Student: The target is GTP cyclohydrolase from Lactobacillaceae, possibly just one domain of it: MFENNRNRFATYGVIAQIPGELIDQVWSIIDNNLQGIFPLGQTLAFQLTNHNGTISYDYIQDNDVVASFDTDFPSDPGYPDLLLAYDDGENQTILLPDEANNN

The starting nanobody, numbered sequentially along its chain, is: QVQLVESGGGLVQAGGSLRLSCAASGFTSGILKVRWYRQAPGKEREWVAAINWARGSAYYADSVKGRFTISRDNAKNTVYLQMNSLKPEDTAVYYCNVLRLVNDYNPEDYWGQGTQVTVSA

Backbone model:
Amino acid sequence: MFENNRNRFATYGVIAQIPGELIDQVWSIIDNNLQGIFPLGQTLAFQLTNHNGTISYDYIQDNDVVASFDTDFPSDPGYPDLLLAYDDGENQTILLPDEANNN
Amino acid sequence: QVQLVESGGGLVQAGGSLRLSCAASGFTSGILKVRWYRQAPGKEREWVAAINWARGSAYYADSVKGRFTISRDNAKNTVYLQMNSLKPEDTAVYYCNVLRLVNDYNPEDYWGQGTQVTVSA
């Protein structure tokens, strides 16, 4: 799952709330820090946290944070609490939790 | 059964201090954040402070930064809001909020009943 040879997208809901640099960081974490280290299922969950004024991504597995990845991007209270990455076997999409109900 | 019980509100003079408590029970896993909100009469509910559960880092709204401190006591499963240098503008009902992940991808908010804080001039 999440091999970097598929089409990658973000929903309009994500693009409207999060700068492209932070979206790109999710893909970078998947490719460089998760792939080959964690078993990756069809849906991945990332909490956005404010860690000392900047965004940190918490990767969630089995309802626990299992790894954290700091960024140098400033925090903003308008950012969502959680992002999902979904791989349907053809396309890989970053989306919001309330968008997951419609595959 | 998830429960949040807030306490510590009351009447205090300007410049005084209060400590609010939020006792959480029934949370076995999946807590992402614990937050405090407040709502003054005739105003919208506003965010005040938050603590990220995994690493314990705290952050604050600009209006309370330097005066309020959020903390947790892991042994008691309780979150505190220490409010110092209180102003009449801090008068509100204060709500505890827990953001919890129900499964790996479905976050839900849980709210307490609120506790009244009144700061007299």
């Amino acid at each position: 799952m999440f091999e970097n040879n598929r089409n990658r997208f973000a929903t309009y809901g994500v693009i409207a709330q999060i700068p492209g640099e932070l979206i790109d960081q999710v893909w970078s974490i998947i490719d460089n820090n998760l792939q080959g280290i964690f078993p990756l299922g069809q849906t991945l969950a990332f909490q956005l946290t404010n860690h000392n004024g900047t965004i940190s991504y918490d990767y969630i597995q089995d309802n626990d944070v299992v790894a954290s990845f700091d960024t140098d991007f400033p925090s903003d209270p308008g950012y969502p609490d959680l992002l999902l990455a979904y791989d349907d076997g053809e396309n890989q999409t970053i989306l919001l939790p309330d968008e997951a109900n419609n595959n | 059964q998830v429960q949040l019980v807030e306490s510590g509100g009351g009447l205090v003079q300007a410049g005084g201090s209060l400590r609010l408590s939020c006792a959480a029970s029934g949370f076995t896993s999946g807590i992402l954040k614990v937050r405090w909100y407040r709502q003054a009469p005739g105003k919208e509910r506003e965010w005040v402070a938050a603590i990220n559960w995994a690493r314990g880092s705290a952050y604050y709204a600009d209006s309370v930064k330097g005066r309020f401190t959020i903390s947790r006591d892991n042994a008691k499963n309780t979150v505190y809001l220490q409010m110092n240098s209180l102003k009449p503008e801090d008068t509100a009902v204060y709500y505890c909020n827990v953001l919890r992940l129900v499964n790996d991808y479905n976050p839900e908010d849980y709210w307490g009943q609120g506790t009244q804080v009144t700061v007299s001039a």

Tutor: All structures here are computed, and every verdict on binding comes from a predicted score for the interface, not a measurement.

Student: What happens with arginine in place of Tyr59, in the binder's CDR2?

Tutor: Predicted affinity decreases sharply from the starting design. Tyr59 rests against the target's Asn50, and with arginine the complex has no reliable pose. A flexible, charged side chain may be a poor substitute for that flat ring.

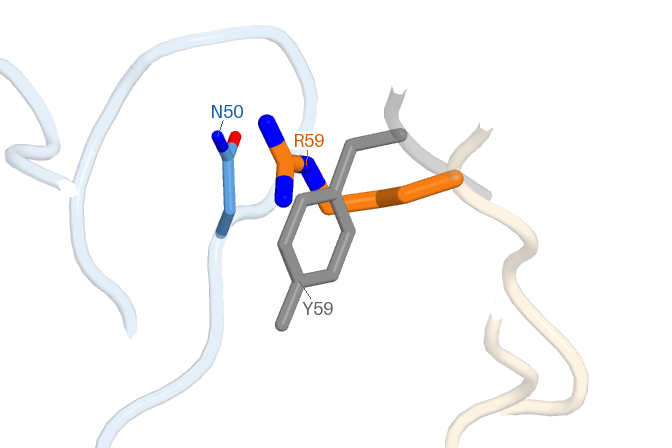
Arginine in place of Tyr59 near Asn50, with the old side chain gray, the new one orange and target residues blue. In every panel, a dashed line is a polar contact in that particular model; the text goes by what most predictions agree on, which may be fewer bonds.

Student: And glycine in place of Ser57, in the same loop?

Tutor: That is a predicted loss. The serine hydrogen-bonds to the target's His51, while glycine makes no lasting contact. Even this small polar side chain appears to contribute.

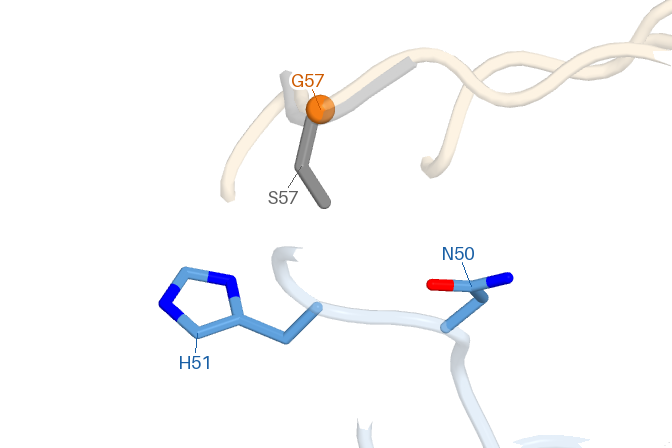
Glycine in place of Ser57, with the target's Asn50 and His51.

Student: What about serine in place of Tyr59, together with valine in place of Pro107 in CDR3?

Tutor: The pair is predicted to destabilize the complex greatly. Tyrosine's ring on the target's Asn50 and proline's on its Leu82 and Pro97 both go, and no dependable pose emerges. Either replacement could be responsible.

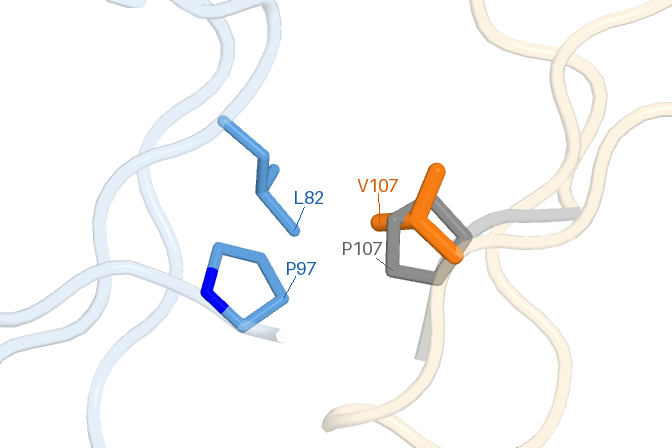
Valine in place of Pro107, with the target's Leu82 and Pro97.

Student: How does asparagine in place of Leu99, in CDR3, fare?

Tutor: It is inferior by the score. Leucine lies against the target's Asp81, which asparagine only grazes, and the backbone hydrogen bond from binder Asp104 to target Asn63 disappears. Leucine's bulk may help position the loop, even beside a charged partner.

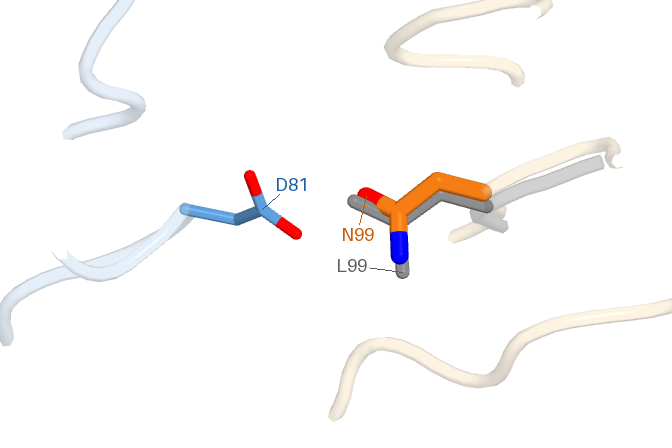
Asparagine in place of Leu99, with the target's Asp81.

Student: Suppose we have leucine in place of Asn52, in CDR2.

Tutor: The predicted loss is large. Asn52 sits against the target's Thr49 and hydrogen-bonds to the backbone of its Asn50. Leucine is similar in size but cannot make that bond, which may be why the variant finds no convincing pose.

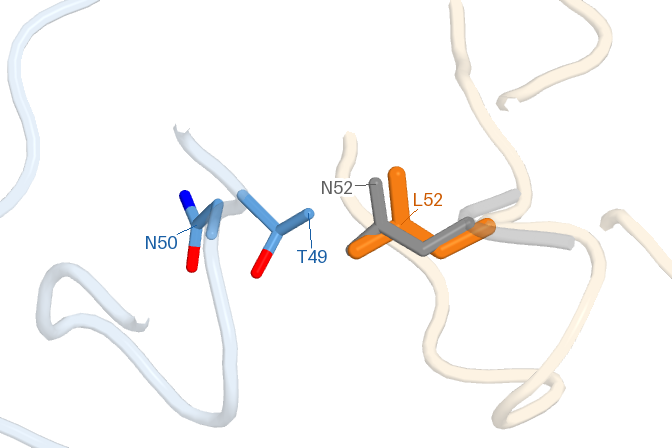
Leucine in place of Asn52, laid onto the earlier design's pose, with the target's Thr49 and Asn50.

Student: What of tyrosine in place of Lys33 in CDR1, plus glutamate in place of Asp104 in CDR3?

Tutor: Predicted affinity decreases steeply. Lys33 touches the target's Gln47, hydrogen-bonds to its Leu48 backbone and forms a salt bridge with its Asp81. Binder Asp104 hydrogen-bonds with target Asp62 and Asn63. Tyrosine cannot supply the salt bridge and glutamate lengthens the acidic side chain, but with the pose uncertain, their effects cannot be separated.

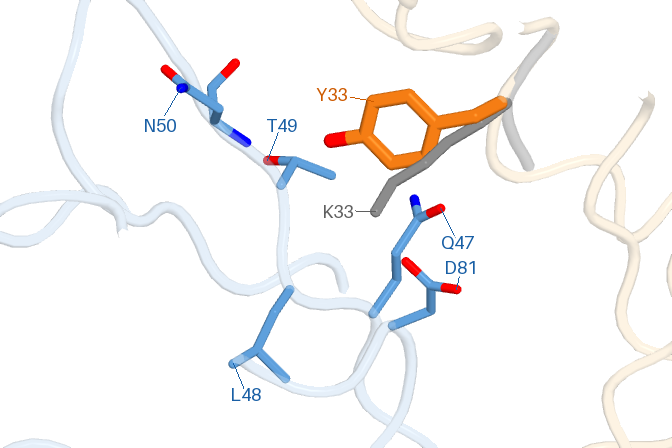
Tyrosine in place of Lys33, laid onto the earlier design's pose, with the target's Gln47, Leu48 and Asp81.

Student: And aspartate in place of Leu101 with leucine in place of Asn103, both in CDR3?

Tutor: That variant is far inferior by the score and has no trustworthy pose. Leu101 leans on the target's Ile60, whereas Asn103 only brushes its Asn63. Putting a charge against a nonpolar residue is a plausible cause, though neither replacement is isolated.

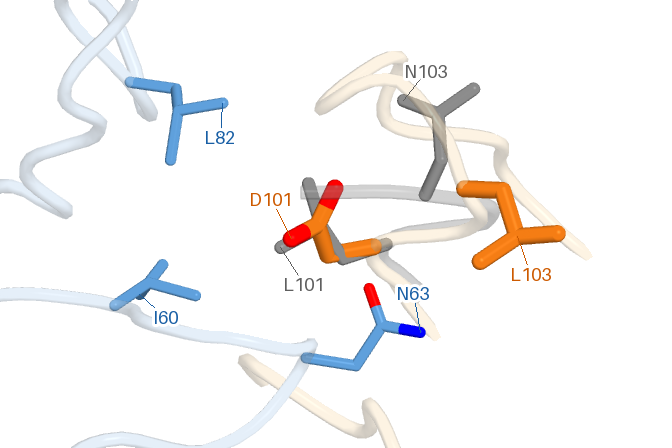
Aspartate in place of Leu101 and leucine in place of Asn103, with the target's Ile60, Asn63 and Leu82.

Student: What does phenylalanine in place of Leu32 do in CDR1?

Tutor: It is predicted to destabilize the complex severely. Leucine fits against the target's Gln47, and with phenylalanine the binder cannot be placed reliably. Both are hydrophobic, so the ring's size or shape is the likelier problem.

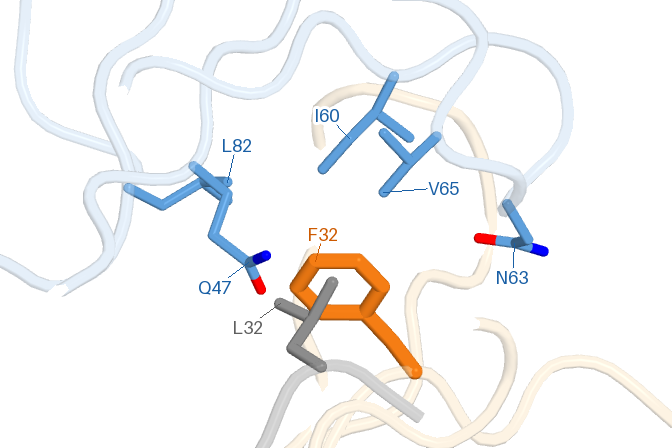
Phenylalanine in place of Leu32, with the target's Gln47, Ile60 and Val65.

Student: How about glutamine in place of Asn103 and methionine in place of Tyr105, in CDR3?

Tutor: Together they bring a large predicted loss, with no settled pose. Tyr105 covers the target's Thr43 and Leu84, while Asn103 hardly reaches its Asn63. That makes the missing aromatic ring the natural suspect, without clearing the glutamine.

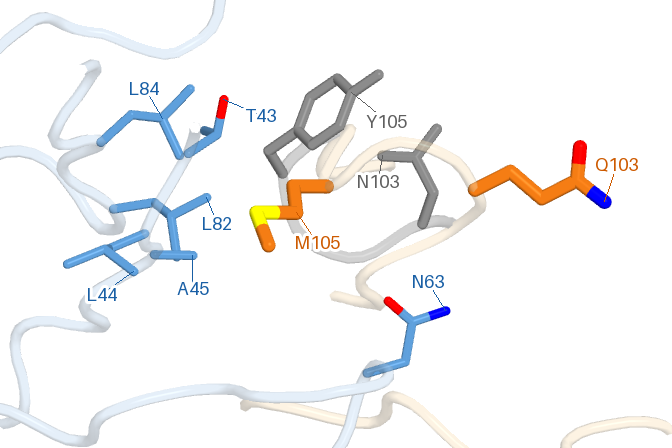
Glutamine in place of Asn103 and methionine in place of Tyr105, with the target's Thr43, Asn63 and Leu84.

Student: What about leucine in place of Tyr59?

Tutor: Predicted affinity decreases greatly. Leucine still touches the target's Asn50, but binder Ser57 loses its hydrogen bond to target His51. Since arginine also fares badly here, tyrosine's particular shape may support the neighboring contacts.

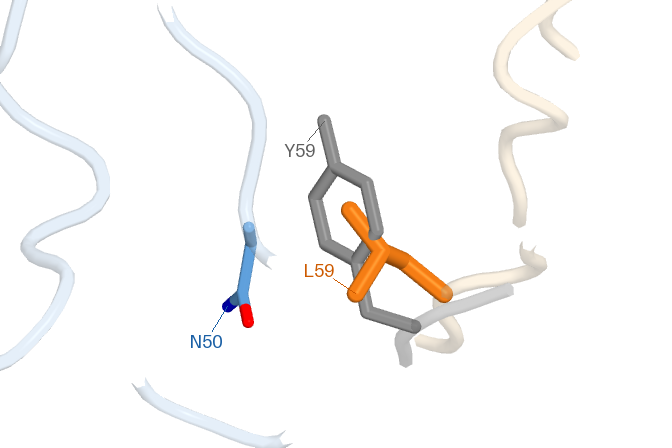
Leucine in place of Tyr59, with the target's Asn50.

Student: And lysine in place of Leu101?

Tutor: It is inferior by the score. Lysine keeps the contact with the target's Ile60 and adds a hydrogen bond to its Asn63, but binder Asp104 loses its contacts with target Asp62. An extra hydrogen bond need not pay off if the surrounding loop shifts.

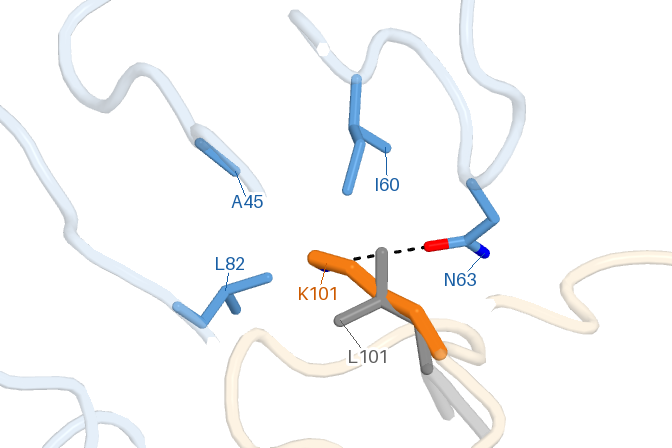
Lysine in place of Leu101, with the target's Ile60, Asn63 and Leu82.

Student: What follows from threonine in place of Arg55, in CDR2?

Tutor: A predicted loss. Arginine lies along the target's His51 and Ser68, hydrogen-bonds to its Ser56 and makes a salt bridge with its Asp70. Short, neutral threonine only skims Ser68. Binder Asn52 gains a hydrogen bond to target Thr49, apparently too little to compensate.

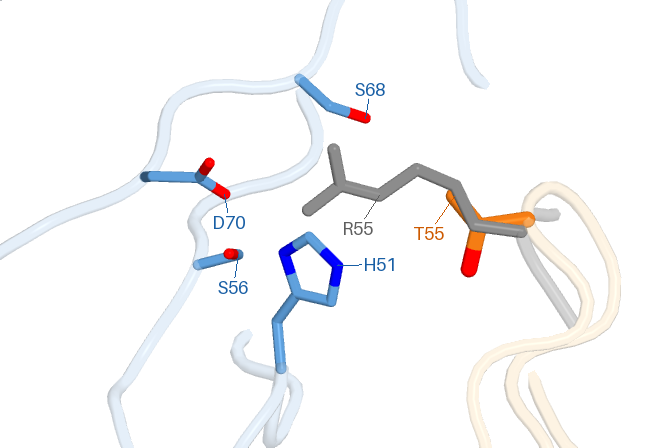
Threonine in place of Arg55, with the target's His51, Ser56, Ser68 and Asp70.

Student: And asparagine in place of Arg35, in CDR1?

Tutor: Predicted affinity increases, making this the current lead. Arginine's salt bridge with the target's Asp81 goes, and asparagine has no persistent contact. Elsewhere, binder Leu32 gains a backbone hydrogen bond to target Gln47, binder Ser57 settles against target His51, and binder Asn106 hydrogen-bonds to target Asn101. Binder Lys33 lets go of target Gln47 and Leu48 but keeps Asp81. Perhaps one positive partner for Asp81 suffices, and removing the other lets the loops sit better.

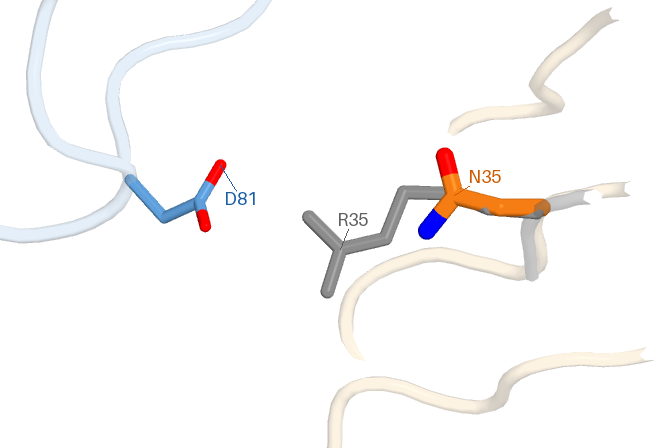
Asparagine in place of Arg35, with the target's Asp81.

Student: With Asn35 kept, what about isoleucine in place of Leu101 and glycine in place of Asp104?

Tutor: The pair is predicted to stabilize the complex further, and becomes the current lead. In the previous lead, Leu101 touches the target's Ile60 and Leu82; isoleucine keeps both and adds Asn63. Glycine gives up aspartate's contacts with target Asp62, including a close approach of two negative charges, yet retains the backbone hydrogen bond to Asn63. Binder Leu32 now reaches target Ile60 and the binder's Asn103 backbone bonds to Asn63, though binder Asn106 loses its bond to target Asn101. Better packing and less repulsion are both plausible, and neither replacement can take the credit alone.

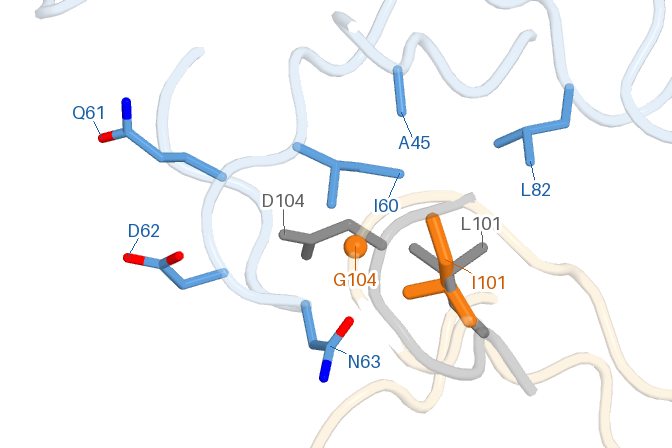
Isoleucine in place of Leu101 and glycine in place of Asp104, with the target's Ile60, Asp62, Asn63 and Leu82.

Student: On that lead, how does alanine in place of Leu32 fare?

Tutor: It is far inferior by the score, with no reliable pose. Leucine here touches the target's Gln47 and Ile60, a span alanine is probably too short to cover. Given the earlier phenylalanine result, this site seems to favor a medium-sized side chain.

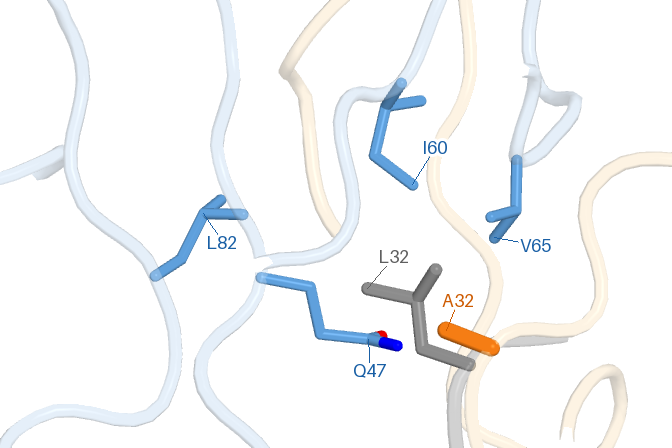
Alanine in place of Leu32, with the target's Gln47 and Ile60.

Student: What about asparagine in place of Lys33, with histidine in place of Ser57?

Tutor: Predicted affinity decreases sharply from the current lead, and the pose becomes uncertain. Asparagine removes the remaining salt bridge to the target's Asp81, while histidine may crowd its His51, where serine fits and hydrogen-bonds. Either could account for the result.

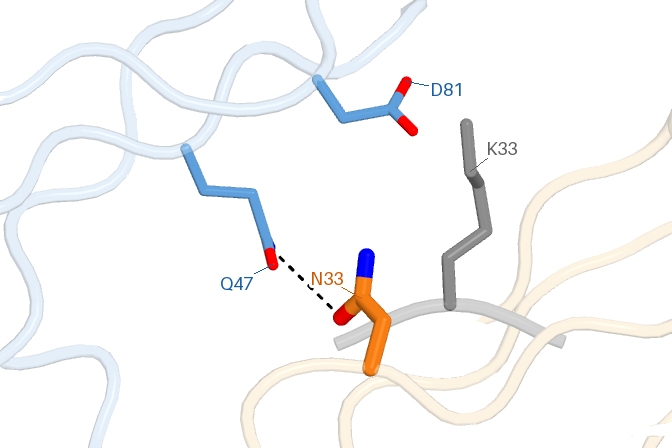
Asparagine in place of Lys33, with the target's Gln47 and Asp81.

Student: And leucine in place of Ile101, with arginine in place of Val102 in CDR3?

Tutor: That gives a predicted loss. Leucine keeps only the target's Ile60, dropping Asn63 and Leu82. Valine had just grazed Asn63, and arginine finds no steady partner. Binder Leu32 also loses target Ile60, and binder Asn103 its backbone bond to Asn63. This fits isoleucine being the better shape, although arginine may contribute.

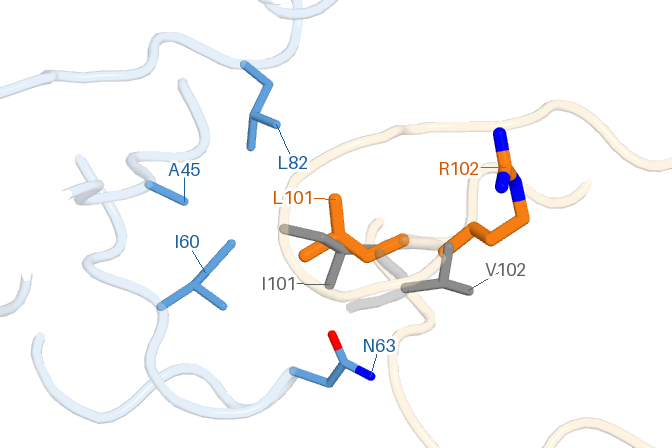
Leucine in place of Ile101 and arginine in place of Val102, with the target's Ile60, Asn63 and Leu82.

Student: What happens with phenylalanine in place of Pro107?

Tutor: It is predicted to destabilize the complex greatly. Phenylalanine touches the target's Leu82 and Pro97 just as proline does, but binder Ile101 loses Leu82. The contacts hardly explain so large a drop; proline's rigidity may be holding CDR3 in shape.

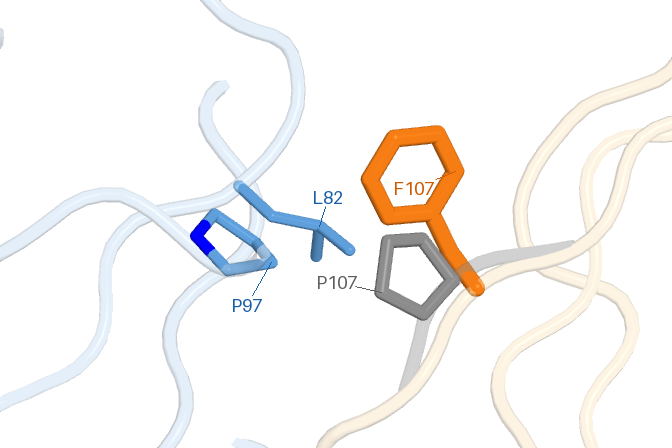
Phenylalanine in place of Pro107, with the target's Leu82 and Pro97.

Student: And glycine in place of Lys33, with leucine in place of Pro107?

Tutor: The predicted loss is large, and no dependable pose remains. The variant gives up both the salt bridge to the target's Asp81 and the proline ring against its Leu82 and Pro97, so the blame cannot be divided.

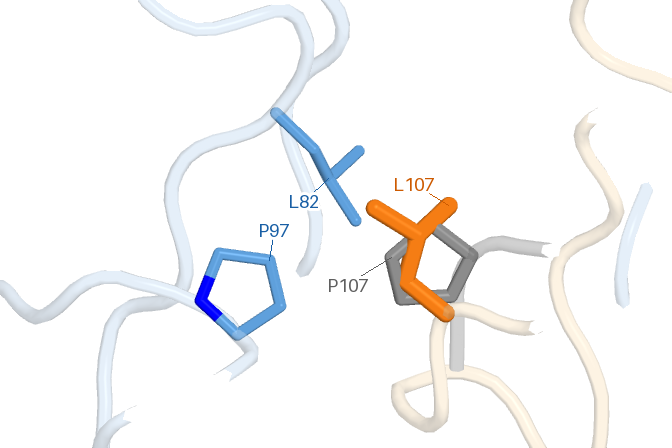
Leucine in place of Pro107, with the target's Leu82 and Pro97.

Student: Which design comes out best overall?

Tutor: The one carrying Asn35, Ile101 and Gly104. It is far superior to the start by the score, and its interface is predicted with confidence. Its sequence is: QVQLVESGGGLVQAGGSLRLSCAASGFTSGILKVNWYRQAPGKEREWVAAINWARGSAYYADSVKGRFTISRDNAKNTVYLQMNSLKPEDTAVYYCNVLRIVNGYNPEDYWGQGTQVTVSA

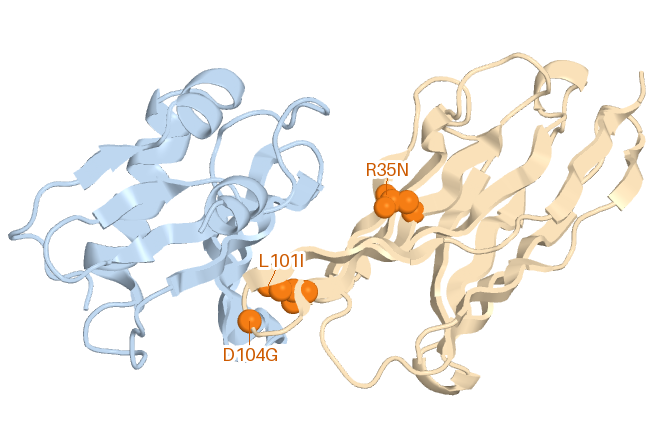
The whole final complex, with the target pale blue, the binder pale orange and the side chains that differ from the start as orange spheres.

Student: So what does this target want from a binder?

Tutor: In CDR1, the predictions favor a medium-sized hydrophobic Leu32 against the target's Gln47 and Ile60, and a positive Lys33 for its Asp81, though that lysine is only ever replaced alongside another residue. At binder position 35, neutral asparagine is preferred to a second positive charge.

In CDR2, they favor Asn52 for its hydrogen bond to the target's Asn50 backbone, long, positive Arg55 reaching its Asp70, small, polar Ser57 at its His51, and aromatic Tyr59 on its Asn50.

In CDR3, they favor Leu99 beside the target's Asp81 and rigid Pro107 on its Leu82 and Pro97. Paired replacements also support Ile101 against the target's Ile60 and Leu82, Tyr105 over its Thr43 and Leu84, and uncharged Gly104 near its Asp62, with the loop's backbone bonding to its Asn63.

They weigh against a charge at binder position 101, a much larger or smaller residue at 32, stripping the hydrogen-bonding side chains from CDR2, and replacing the rings at 59 and 107, even with residues that touch the same partners.